Tuning an antibody against a Leptospira protein

The target is the polyhydroxyalkanoic acid system protein from Leptospira, or possibly one domain of it: MKTIRLSEDSPDIFLKKIQKALSGKELGKIVSFLLEGEKLTIRFAGLGESKIWYNVSKSQSGYEAIKQKEKIAFIHLPFRSEIESELRSLMERFGAEITDE

The starting antibody Fv, with its heavy and light chains each numbered sequentially, is: VH: EVQLVQSGAEVKKPGASVKVSCKASGYTFTKYHMHWVRQAPGQGLEWIGGIYPDDGIPKYRQKFQGRVTMTADTSTSTVYMELSSLRSEDTAVYYCARGMDYGGRLQLPMTFEVWGQGTLVTVSS VL: DVQVTQSPSSLSASVGDRVTITCRSSQSAYYGGGRQALSWYLHKPGKAPQLLIYEGSKLASGVPDRFSGSGSGTDFTLTISSLQPEDFATYYCMQVYDSIATFGQGTKVEIK

Predicted complex (target, then binder):
Amino acid sequence: MKTIRLSEDSPDIFLKKIQKALSGKELGKIVSFLLEGEKLTIRFAGLGESKIWYNVSKSQSGYEAIKQKEKIAFIHLPFRSEIESELRSLMERFGAEITDE
Amino acid sequence: EVQLVQSGAEVKKPGASVKVSCKASGYTFTKYHMHWVRQAPGQGLEWIGGIYPDDGIPKYRQKFQGRVTMTADTSTSTVYMELSSLRSEDTAVYYCARGMDYGGRLQLPMTFEVWGQGTLVTVSS
Amino acid sequence: DVQVTQSPSSLSASVGDRVTITCRSSQSAYYGGGRQALSWYLHKPGKAPQLLIYEGSKLASGVPDRFSGSGSGTDFTLTISSLQPEDFATYYCMQVYDSIATFGQGTKVEIK
């Protein structure tokens, strides 16, 4: 997930919706989000810690988060693509447009 | 059927290196860690490290850092463990092991369900 | 570094006995949602290790139900409800923490 675009909600409203939808799911037990101004951190916990950092900016049509850096724990590697696929599907269901360019 | 088949026994002198192979079949090789565990005579099981074959990224127990190298060949579905600067205390049976298939997402890969047959490495003068 | 200690180091028991092995770790095995990164293995000389219990209490496929795991956090127990002749072996617990797997020192179970 290189770029996450939001056309309807602000980043904080969008993330509250995502966090609520994750409640009660296995994914929600290991994934958390931290928004600090223009910096979004997606954190994976569980026997190690992985982080993906995004810069968030305003665009003409809403908001855009662009991946800057990632650090993936060894234990998380085998299910990374599955985690990202599930997060992507959830984010798209709540209106995000996601590209890998 | 998931299988892990290891290379044969090795006899080495102190200061040499050994490279043990583990050929995987019956599953998607790149989707699981491969781990190495050894047992020296009269000792317990000891985890050496593991590798994620899709990207070739290893993790080693601190004790082995600098002496062990793990690599993966995705074209042959084979993992290698090379241990250098061998000492007599490196005499052990070396096992490869694959993480558990939970059949679902978000499962821990470091529960060792499938094991190779073991490779005896003897270090003697 | 995580320290994992089993007790006892060895024991002798008769067929039909209830056997209990304990595992204590210097770090909690919890990793989220009440799940625990502790597993139990059986190892016989000349054979590969065999997974018995995962996530503290879940029975691995093909393992007889006389084996059970219990405990939480730092303290775990493997129980064999009625020891069989094929159960003499060395038993190991193993904990995962910070992408590192750590085995206990083992418990040798001998049949009288």

All structures and binding outcomes here are computer predictions, not measurements.

Does swapping heavy Gly50 to Trp, Asp55 to Met and Leu106 to Ile reduce binding to the target?

Result: Yes, predicted binding falls far below that of the starting design, our first baseline. Heavy Gly50 and Asp55 graze target Phe74 and Leu77 respectively, while heavy Leu106 rests on target Ile83. The mutant cannot be placed reliably, so its contacts are unknown. Tryptophan may not fit where glycine sits, though any of the swaps could contribute.

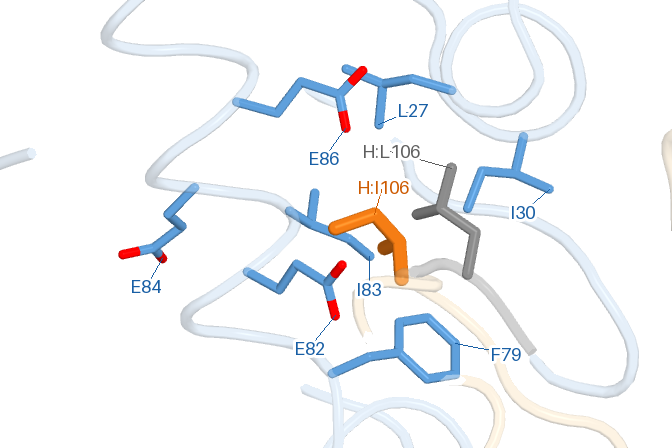
Heavy Leu106 to Ile is overlaid on the baseline pose near target Glu82 and Ile83, with the old side chain gray, the new one orange and target residues blue. In every panel, a dashed line is a polar contact in that particular model; the text goes by what most predictions agree on, which may be fewer bonds.

How does a mutant with light Tyr97 to Asn and Ser99 to Asp compare with the baseline in affinity?

Result: It is predicted to fall short. Light Tyr97 only brushes target Leu47, but light Ser99 touches target Phe74 and hydrogen bonds to the backbones of target Leu47 and Ile75. No dependable pose emerges for the mutant. A charged aspartate may be a poor substitute for a small hydroxyl in such close quarters.

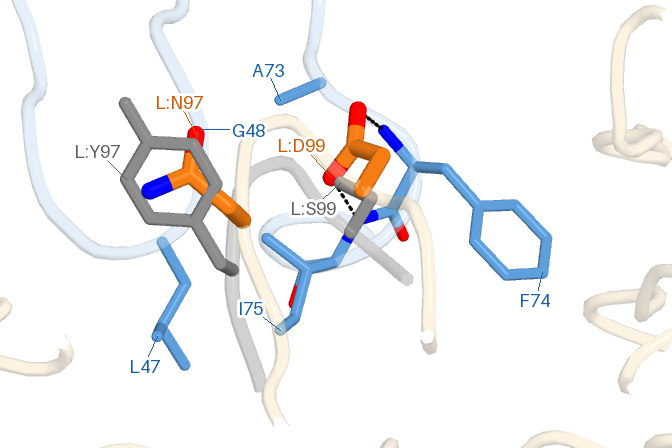
Light Ser99 to Asp and Tyr97 to Asn are shown with target Leu47, Phe74 and Ile75.

What does swapping heavy Ile57 to Val and Gln107 to Val do to affinity?

Result: It leaves predicted affinity about the same. Heavy Val57 keeps isoleucine's contact with target Leu77. Heavy Val107 meets target Ile30, whereas glutamine skimmed target Phe79. Heavy Tyr102 gains contact with Phe79, but heavy Pro109 leaves target Ile75, Pro78 and Phe79. Gains and losses may cancel, and the baseline stays.

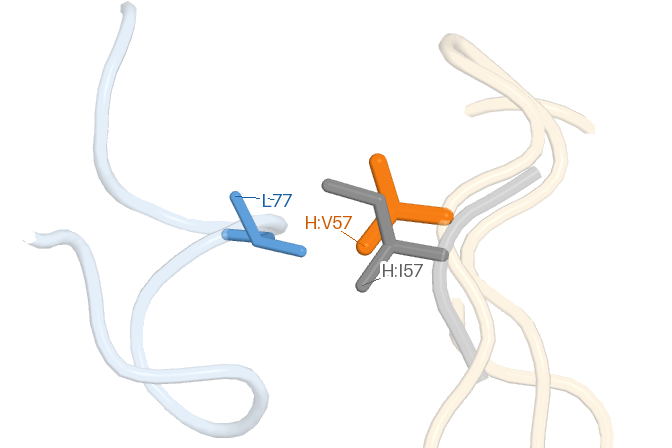
Heavy Ile57 to Val is shown beside target Leu77.

Can heavy Gly50 to Tyr and Leu108 to Phe, with light Ser99 to Leu, be regarded as beneficial?

Result: No, they are predicted to be highly detrimental. Heavy Leu108 lies at the fringe of target Leu47 and Ile75, and the mutant gives no trustworthy pose to compare. Leucine at light 99 removes a hydrogen-bonding hydroxyl, while tyrosine at heavy 50 adds bulk near target Phe74. Either could disrupt the fit.

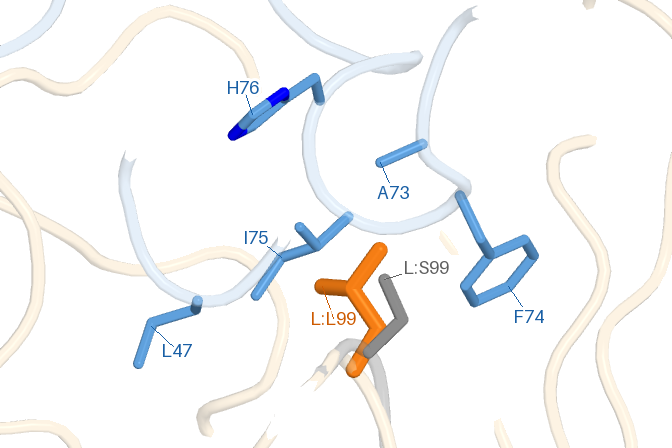
Light Ser99 to Leu is overlaid on the baseline pose near target Leu47, Phe74 and Ile75.

What's the binding verdict on heavy Pro58 to Met, Gln107 to Trp and Leu108 to Trp?

Result: Indifferent, with no real change predicted. Heavy Trp107 leans on target Ile30, but heavy Met58 and Trp108 make only glancing contacts, like their predecessors. Heavy Met110 also loses target Phe74. This stretch of heavy CDR3 seems to accept large rings without profiting from them, and the swaps are not kept.

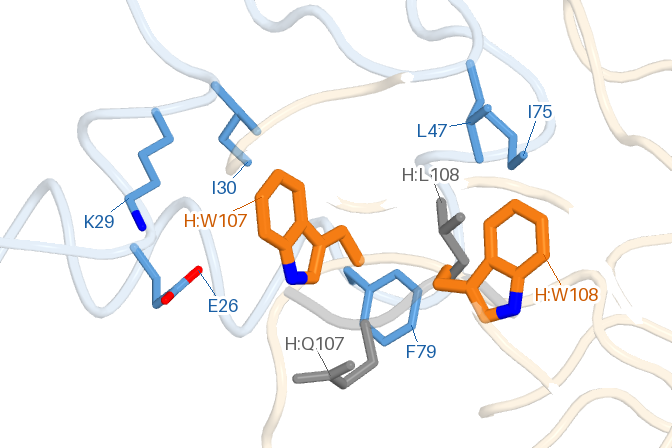
Heavy Gln107 to Trp and Leu108 to Trp are shown with target Ile30, Leu47 and Phe79.

After heavy His33 to Phe and Leu106 to Pro, how well does the antibody bind?

Result: Less well than before, according to the prediction. Heavy His33 hydrogen bonds to the backbone of target Phe74 and nestles against that residue and target Pro78. Phenylalanine's ring cannot make that bond, and proline could bend the loop that meets target Ile83. Without a credible mutant pose, both explanations remain tentative.

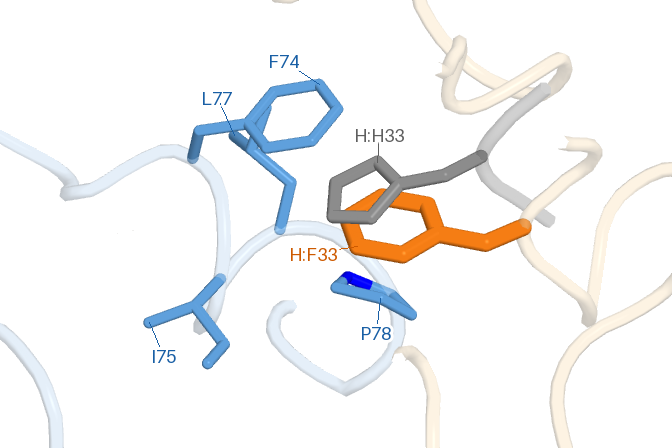
Heavy His33 to Phe is shown with target Phe74 and Pro78.

Does swapping heavy Pro58 to Tyr and light Arg35 to Lys reduce binding?

Result: No, predicted binding holds. Heavy 58 hardly reaches target Phe74 with either side chain. Light Lys35 gives up arginine's faint contact with target Glu26, and heavy Pro109 loses target Ile75. Neither swapped position appears to bear much load here, and the baseline is unchanged.

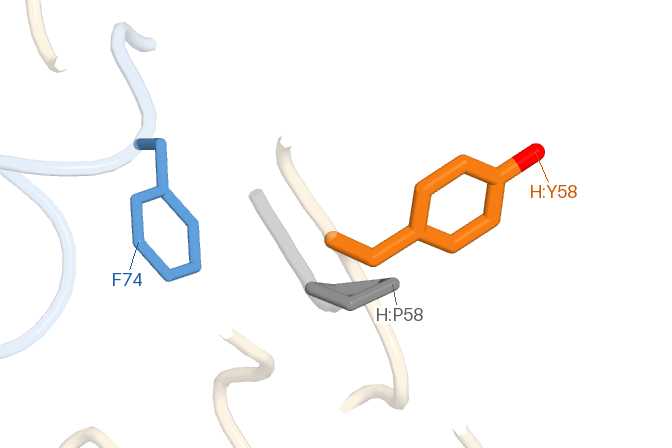
Heavy Pro58 to Tyr is shown beside target Phe74.

How does a mutant with heavy Gln107 to Leu, heavy Leu108 to Met and light Tyr97 to Glu compare with the baseline?

Result: It outperforms the baseline in predicted affinity, and all three swaps carry forward. Two marginal positions now engage: heavy Leu107 lies against target Gly46, Leu47 and Phe79, and heavy Met108 also meets Phe79. Heavy Pro109 trades its earlier partners for target Leu47, and heavy Leu106 adds target Glu82. Light 97 remains peripheral, so better nonpolar packing by the heavy loop is a plausible cause, although no swap is tested alone.

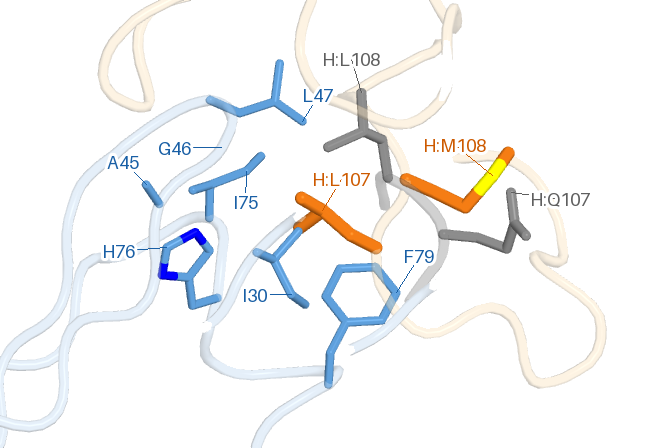
Heavy Gln107 to Leu and Leu108 to Met are shown with target Gly46, Leu47 and Phe79.

What do heavy Leu107 to Gln, heavy Phe112 to Gln and light Val96 to Ile do to affinity?

Result: They reduce predicted affinity. Heavy 107 loses its hold on target Gly46, Leu47 and Phe79, and light 96 loosens against Leu47. The pose shifts, with heavy Leu106 leaving target Leu27, Glu82 and Ile83 for Ile30. This fits a useful role for heavy Leu107. However, heavy 112, which has no lasting target contact in either form, might support the loop from within.

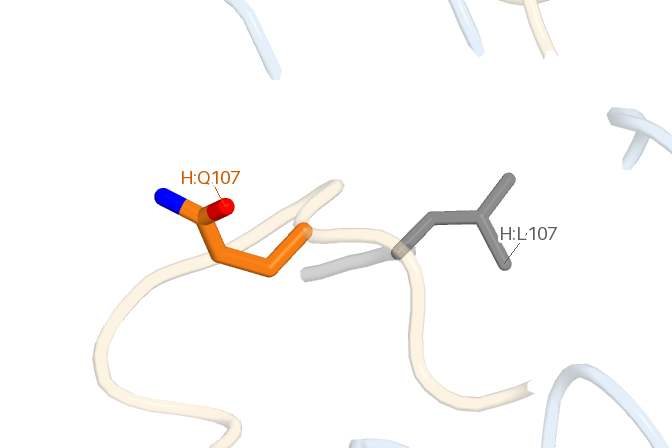
Heavy Leu107 to Gln is shown with the baseline antibody overlaid on the mutant's pose.

Can heavy Gly50 to Tyr with light Ser99 to Ile be considered helpful for engaging the target?

Result: No, the pair is computed to be very harmful, and no reliable pose is found. Both original residues are small and sit by target Phe74. Enlarging them may crowd that ring, and isoleucine lacks the hydroxyl that serine offers to the backbone of target Ile75.

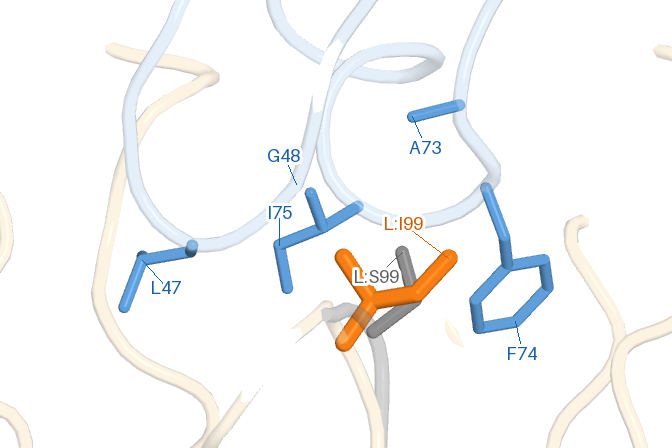
Light Ser99 to Ile is overlaid on the baseline pose near target Leu47, Phe74 and Ile75.

What's the verdict on heavy His35 to Val with light Ala37 to Asp?

Result: Unfavorable, with much weaker binding predicted. In the baseline, heavy His35 presses against target Phe74 and light Ala37 sits at the edge of target Leu47. The mutant's placement is uncertain. Aspartate may bring a poorly solvated charge beside that leucine, while valine may leave a gap by the phenylalanine.

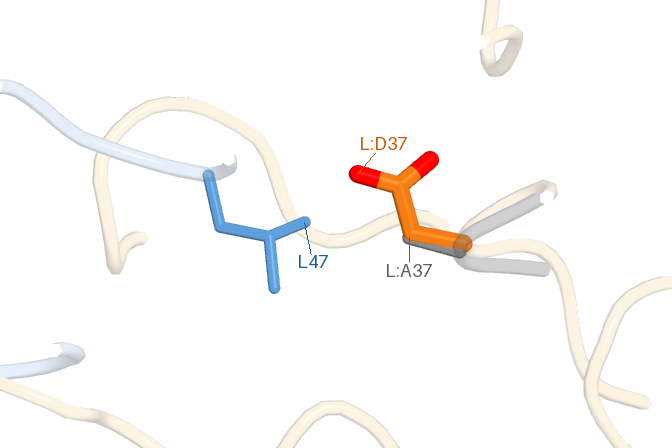
Light Ala37 to Asp is overlaid on the baseline pose beside target Leu47.

After heavy Ile57 to Thr, heavy Met108 to Pro and light Val96 to Thr, how well does the antibody bind?

Result: It is expected to bind better, and this mutant becomes the baseline. The three positions keep their respective target partners, Leu77, Phe79 and Leu47. Elsewhere, heavy Leu107 exchanges target Leu47 for Ile30 and His76, heavy Met110 gains target Phe74, and heavy Leu106 loses target Glu82. Proline restricts the backbone and may hold the loop in a useful shape, but the threonines could share the credit.

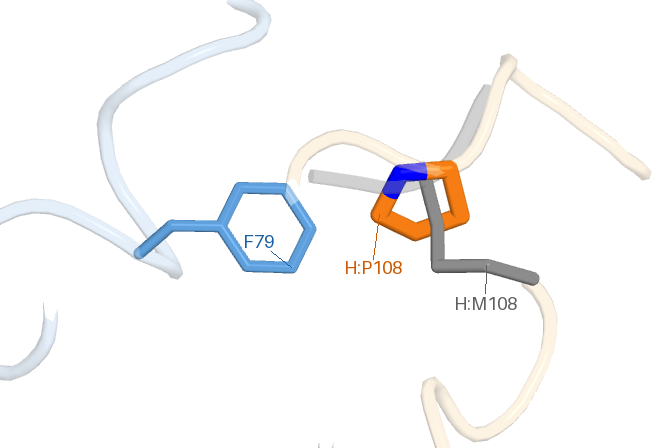
Heavy Met108 to Pro is shown beside target Phe79.

Do heavy Gly50 to Glu, heavy Tyr102 to Arg and light Thr96 to Gln reduce binding?

Result: Yes, predicted binding drops steeply, leaving no convincing pose. Heavy Tyr102 has no consistent target contact in the baseline, whereas light Thr96 sits against target Leu47, where glutamine may be too long. Glutamate at heavy 50 adds both size and charge near target Phe74, again suggesting that this spot has little room.

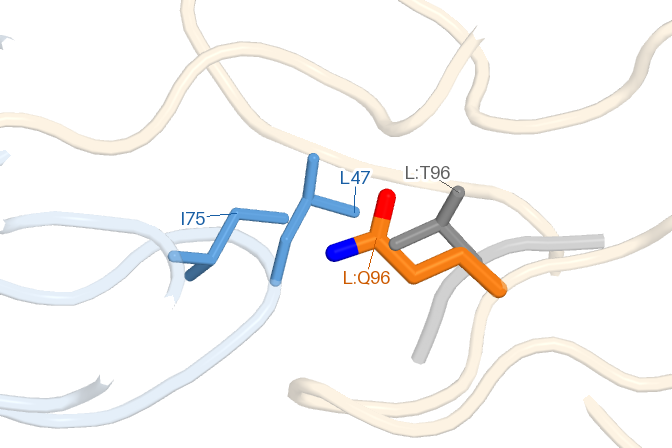
Light Thr96 to Gln is overlaid on the baseline pose near target Leu47 and Ile75.

How does a mutant with heavy His35 to Leu, heavy Tyr102 to Trp and light Glu97 to Thr compare with the baseline?

Result: It matches the baseline closely in predicted affinity and is not adopted. Heavy Leu35 firms up what had become a faint contact with target Phe74, and heavy Trp102 newly reaches target Phe79 and Glu82. Light 97 still just brushes target Leu47. The contacts do not explain why the extra packing brings no gain.

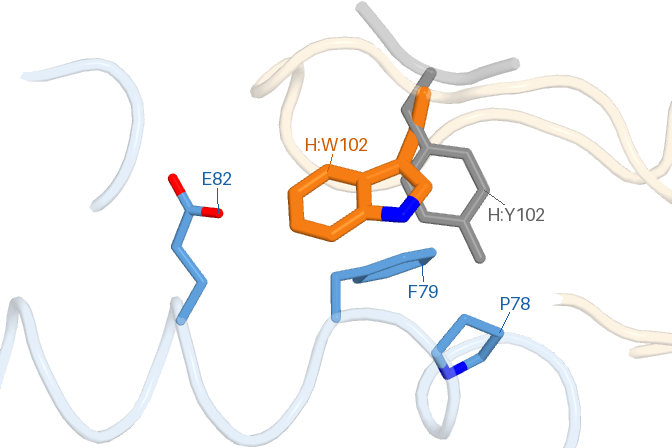
Heavy Tyr102 to Trp is shown with target Pro78, Phe79 and Glu82.

What do heavy Pro109 to Leu and light Ala101 to Ser do to affinity?

Result: They raise predicted affinity, and both join the baseline. Heavy Pro109 grazed target Leu47, and leucine adds only slight contact with target Ile75 and Phe79. Light 101 has no stable target partner before or after, so the benefit may be indirect. Heavy Tyr52 gains a hydrogen bond to the backbone of target Leu77, heavy Leu106 regains target Glu82, and heavy Leu107 trades target His76 for Glu26, although heavy Met110 releases target Phe74.

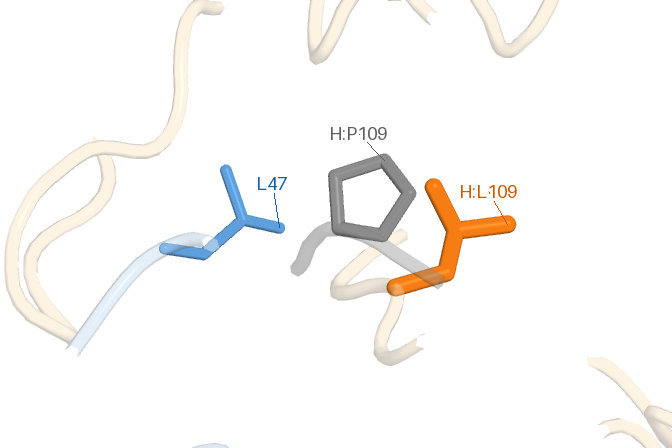
Heavy Pro109 to Leu is shown beside target Leu47.

Can heavy Lys31 to Phe, His33 to Tyr and Arg105 to Val be regarded as beneficial?

Result: No, they are modelled as severely detrimental, with no settled pose. In the baseline, heavy Lys31 skims target Pro78, and heavy Arg105 skims target Phe79 and Glu82. Heavy His33 is more involved, contacting target Phe74, Ile75 and Pro78 and bonding to the Phe74 backbone. Like phenylalanine earlier, tyrosine may be unable to reproduce that geometry.

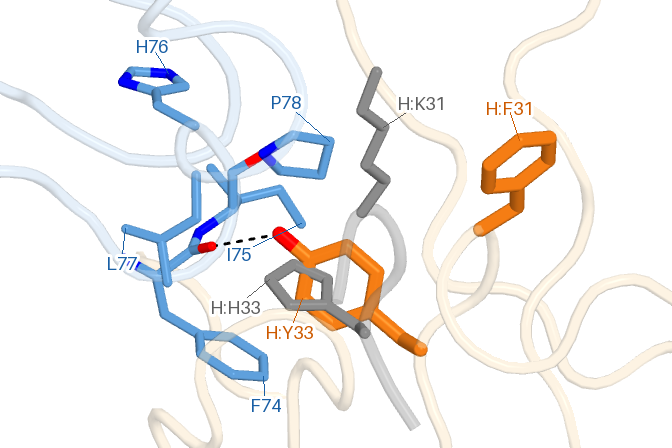
Heavy His33 to Tyr and Lys31 to Phe are overlaid on the baseline pose near target Phe74 and Pro78.

What's the binding verdict on heavy Lys59 to Tyr and Arg105 to Leu?

Result: Unfavorable, with far weaker binding predicted and no clear pose. Heavy Lys59 lies against target Phe74, where a rigid ring may fit less easily than a flexible chain. Heavy Arg105 forms salt bridges with target Glu82 and Glu86 in the starting design. These are absent from the baseline, but its charge may still help near that acidic patch.

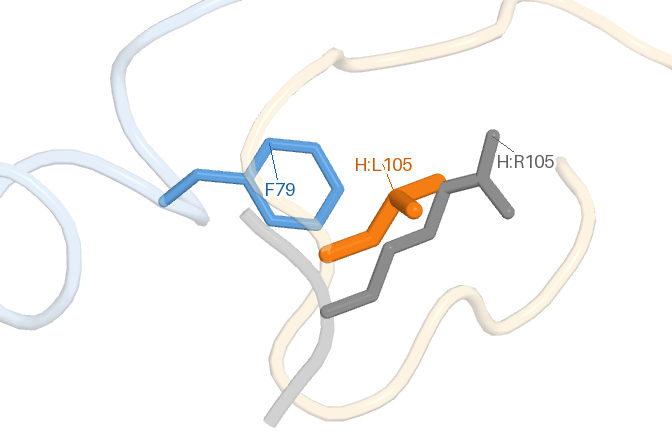
Heavy Arg105 to Leu is shown beside target Phe79.

The best design overall carries heavy Ile57 to Thr, Gln107 to Leu, Leu108 to Pro and Pro109 to Leu, with light Val96 to Thr, Tyr97 to Glu and Ala101 to Ser. It is predicted to bind far better than the start, with moderate confidence in its modelled interface.

Its sequence is: VH: EVQLVQSGAEVKKPGASVKVSCKASGYTFTKYHMHWVRQAPGQGLEWIGGIYPDDGTPKYRQKFQGRVTMTADTSTSTVYMELSSLRSEDTAVYYCARGMDYGGRLLPLMTFEVWGQGTLVTVSS VL: DVQVTQSPSSLSASVGDRVTITCRSSQSAYYGGGRQALSWYLHKPGKAPQLLIYEGSKLASGVPDRFSGSGSGTDFTLTISSLQPEDFATYYCMQTEDSISTFGQGTKVEIK

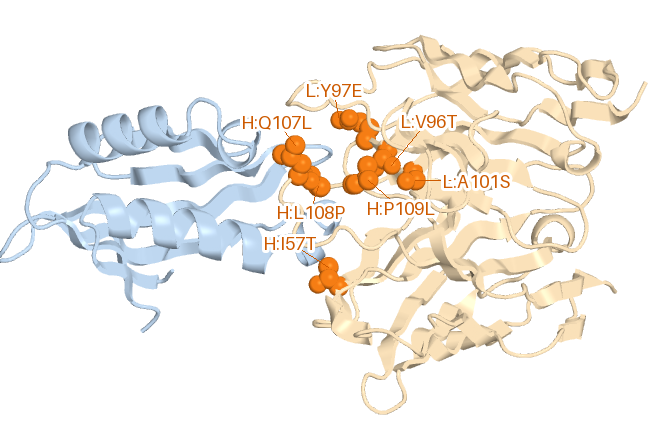
The final complex shows the target in pale blue and the antibody in pale orange, with side chains that differ from the start as orange spheres.

For this target, the predictions favor nonpolar packing anchored by hydrogen bonds to the target's backbone. Along target Phe74 to Pro78, that means hydrogen-bonding rings at heavy His33 and Tyr52, supported by packing from heavy Thr57, Lys59 and Met110. Around target Leu47, it means aromatic light Tyr31, compact light Ala37 and Thr96, and backbone bonds from light Asp98 and Ser99, whose small hydroxyl also reaches target Ile75.

In heavy CDR3, the predictions favor leucines at 106, 107 and 109 around a proline at 108, together covering target Ile30, Phe79 and Ile83. Heavy Tyr102 adds a ring against target Phe79, and light Arg35 pairs with target Glu26. Mutants with tryptophan at heavy 102, 107 or 108 show no computed gain.

The predictions argue against enlarging heavy Gly50 or light Ser99, putting larger rings at heavy 33, removing the charge of heavy Arg105, adding charge at light 37 or lengthening light 96. Mutants that replace heavy Leu106 or Lys59 also fare poorly. Because every swap comes with others, each of these preferences is an inference from combinations.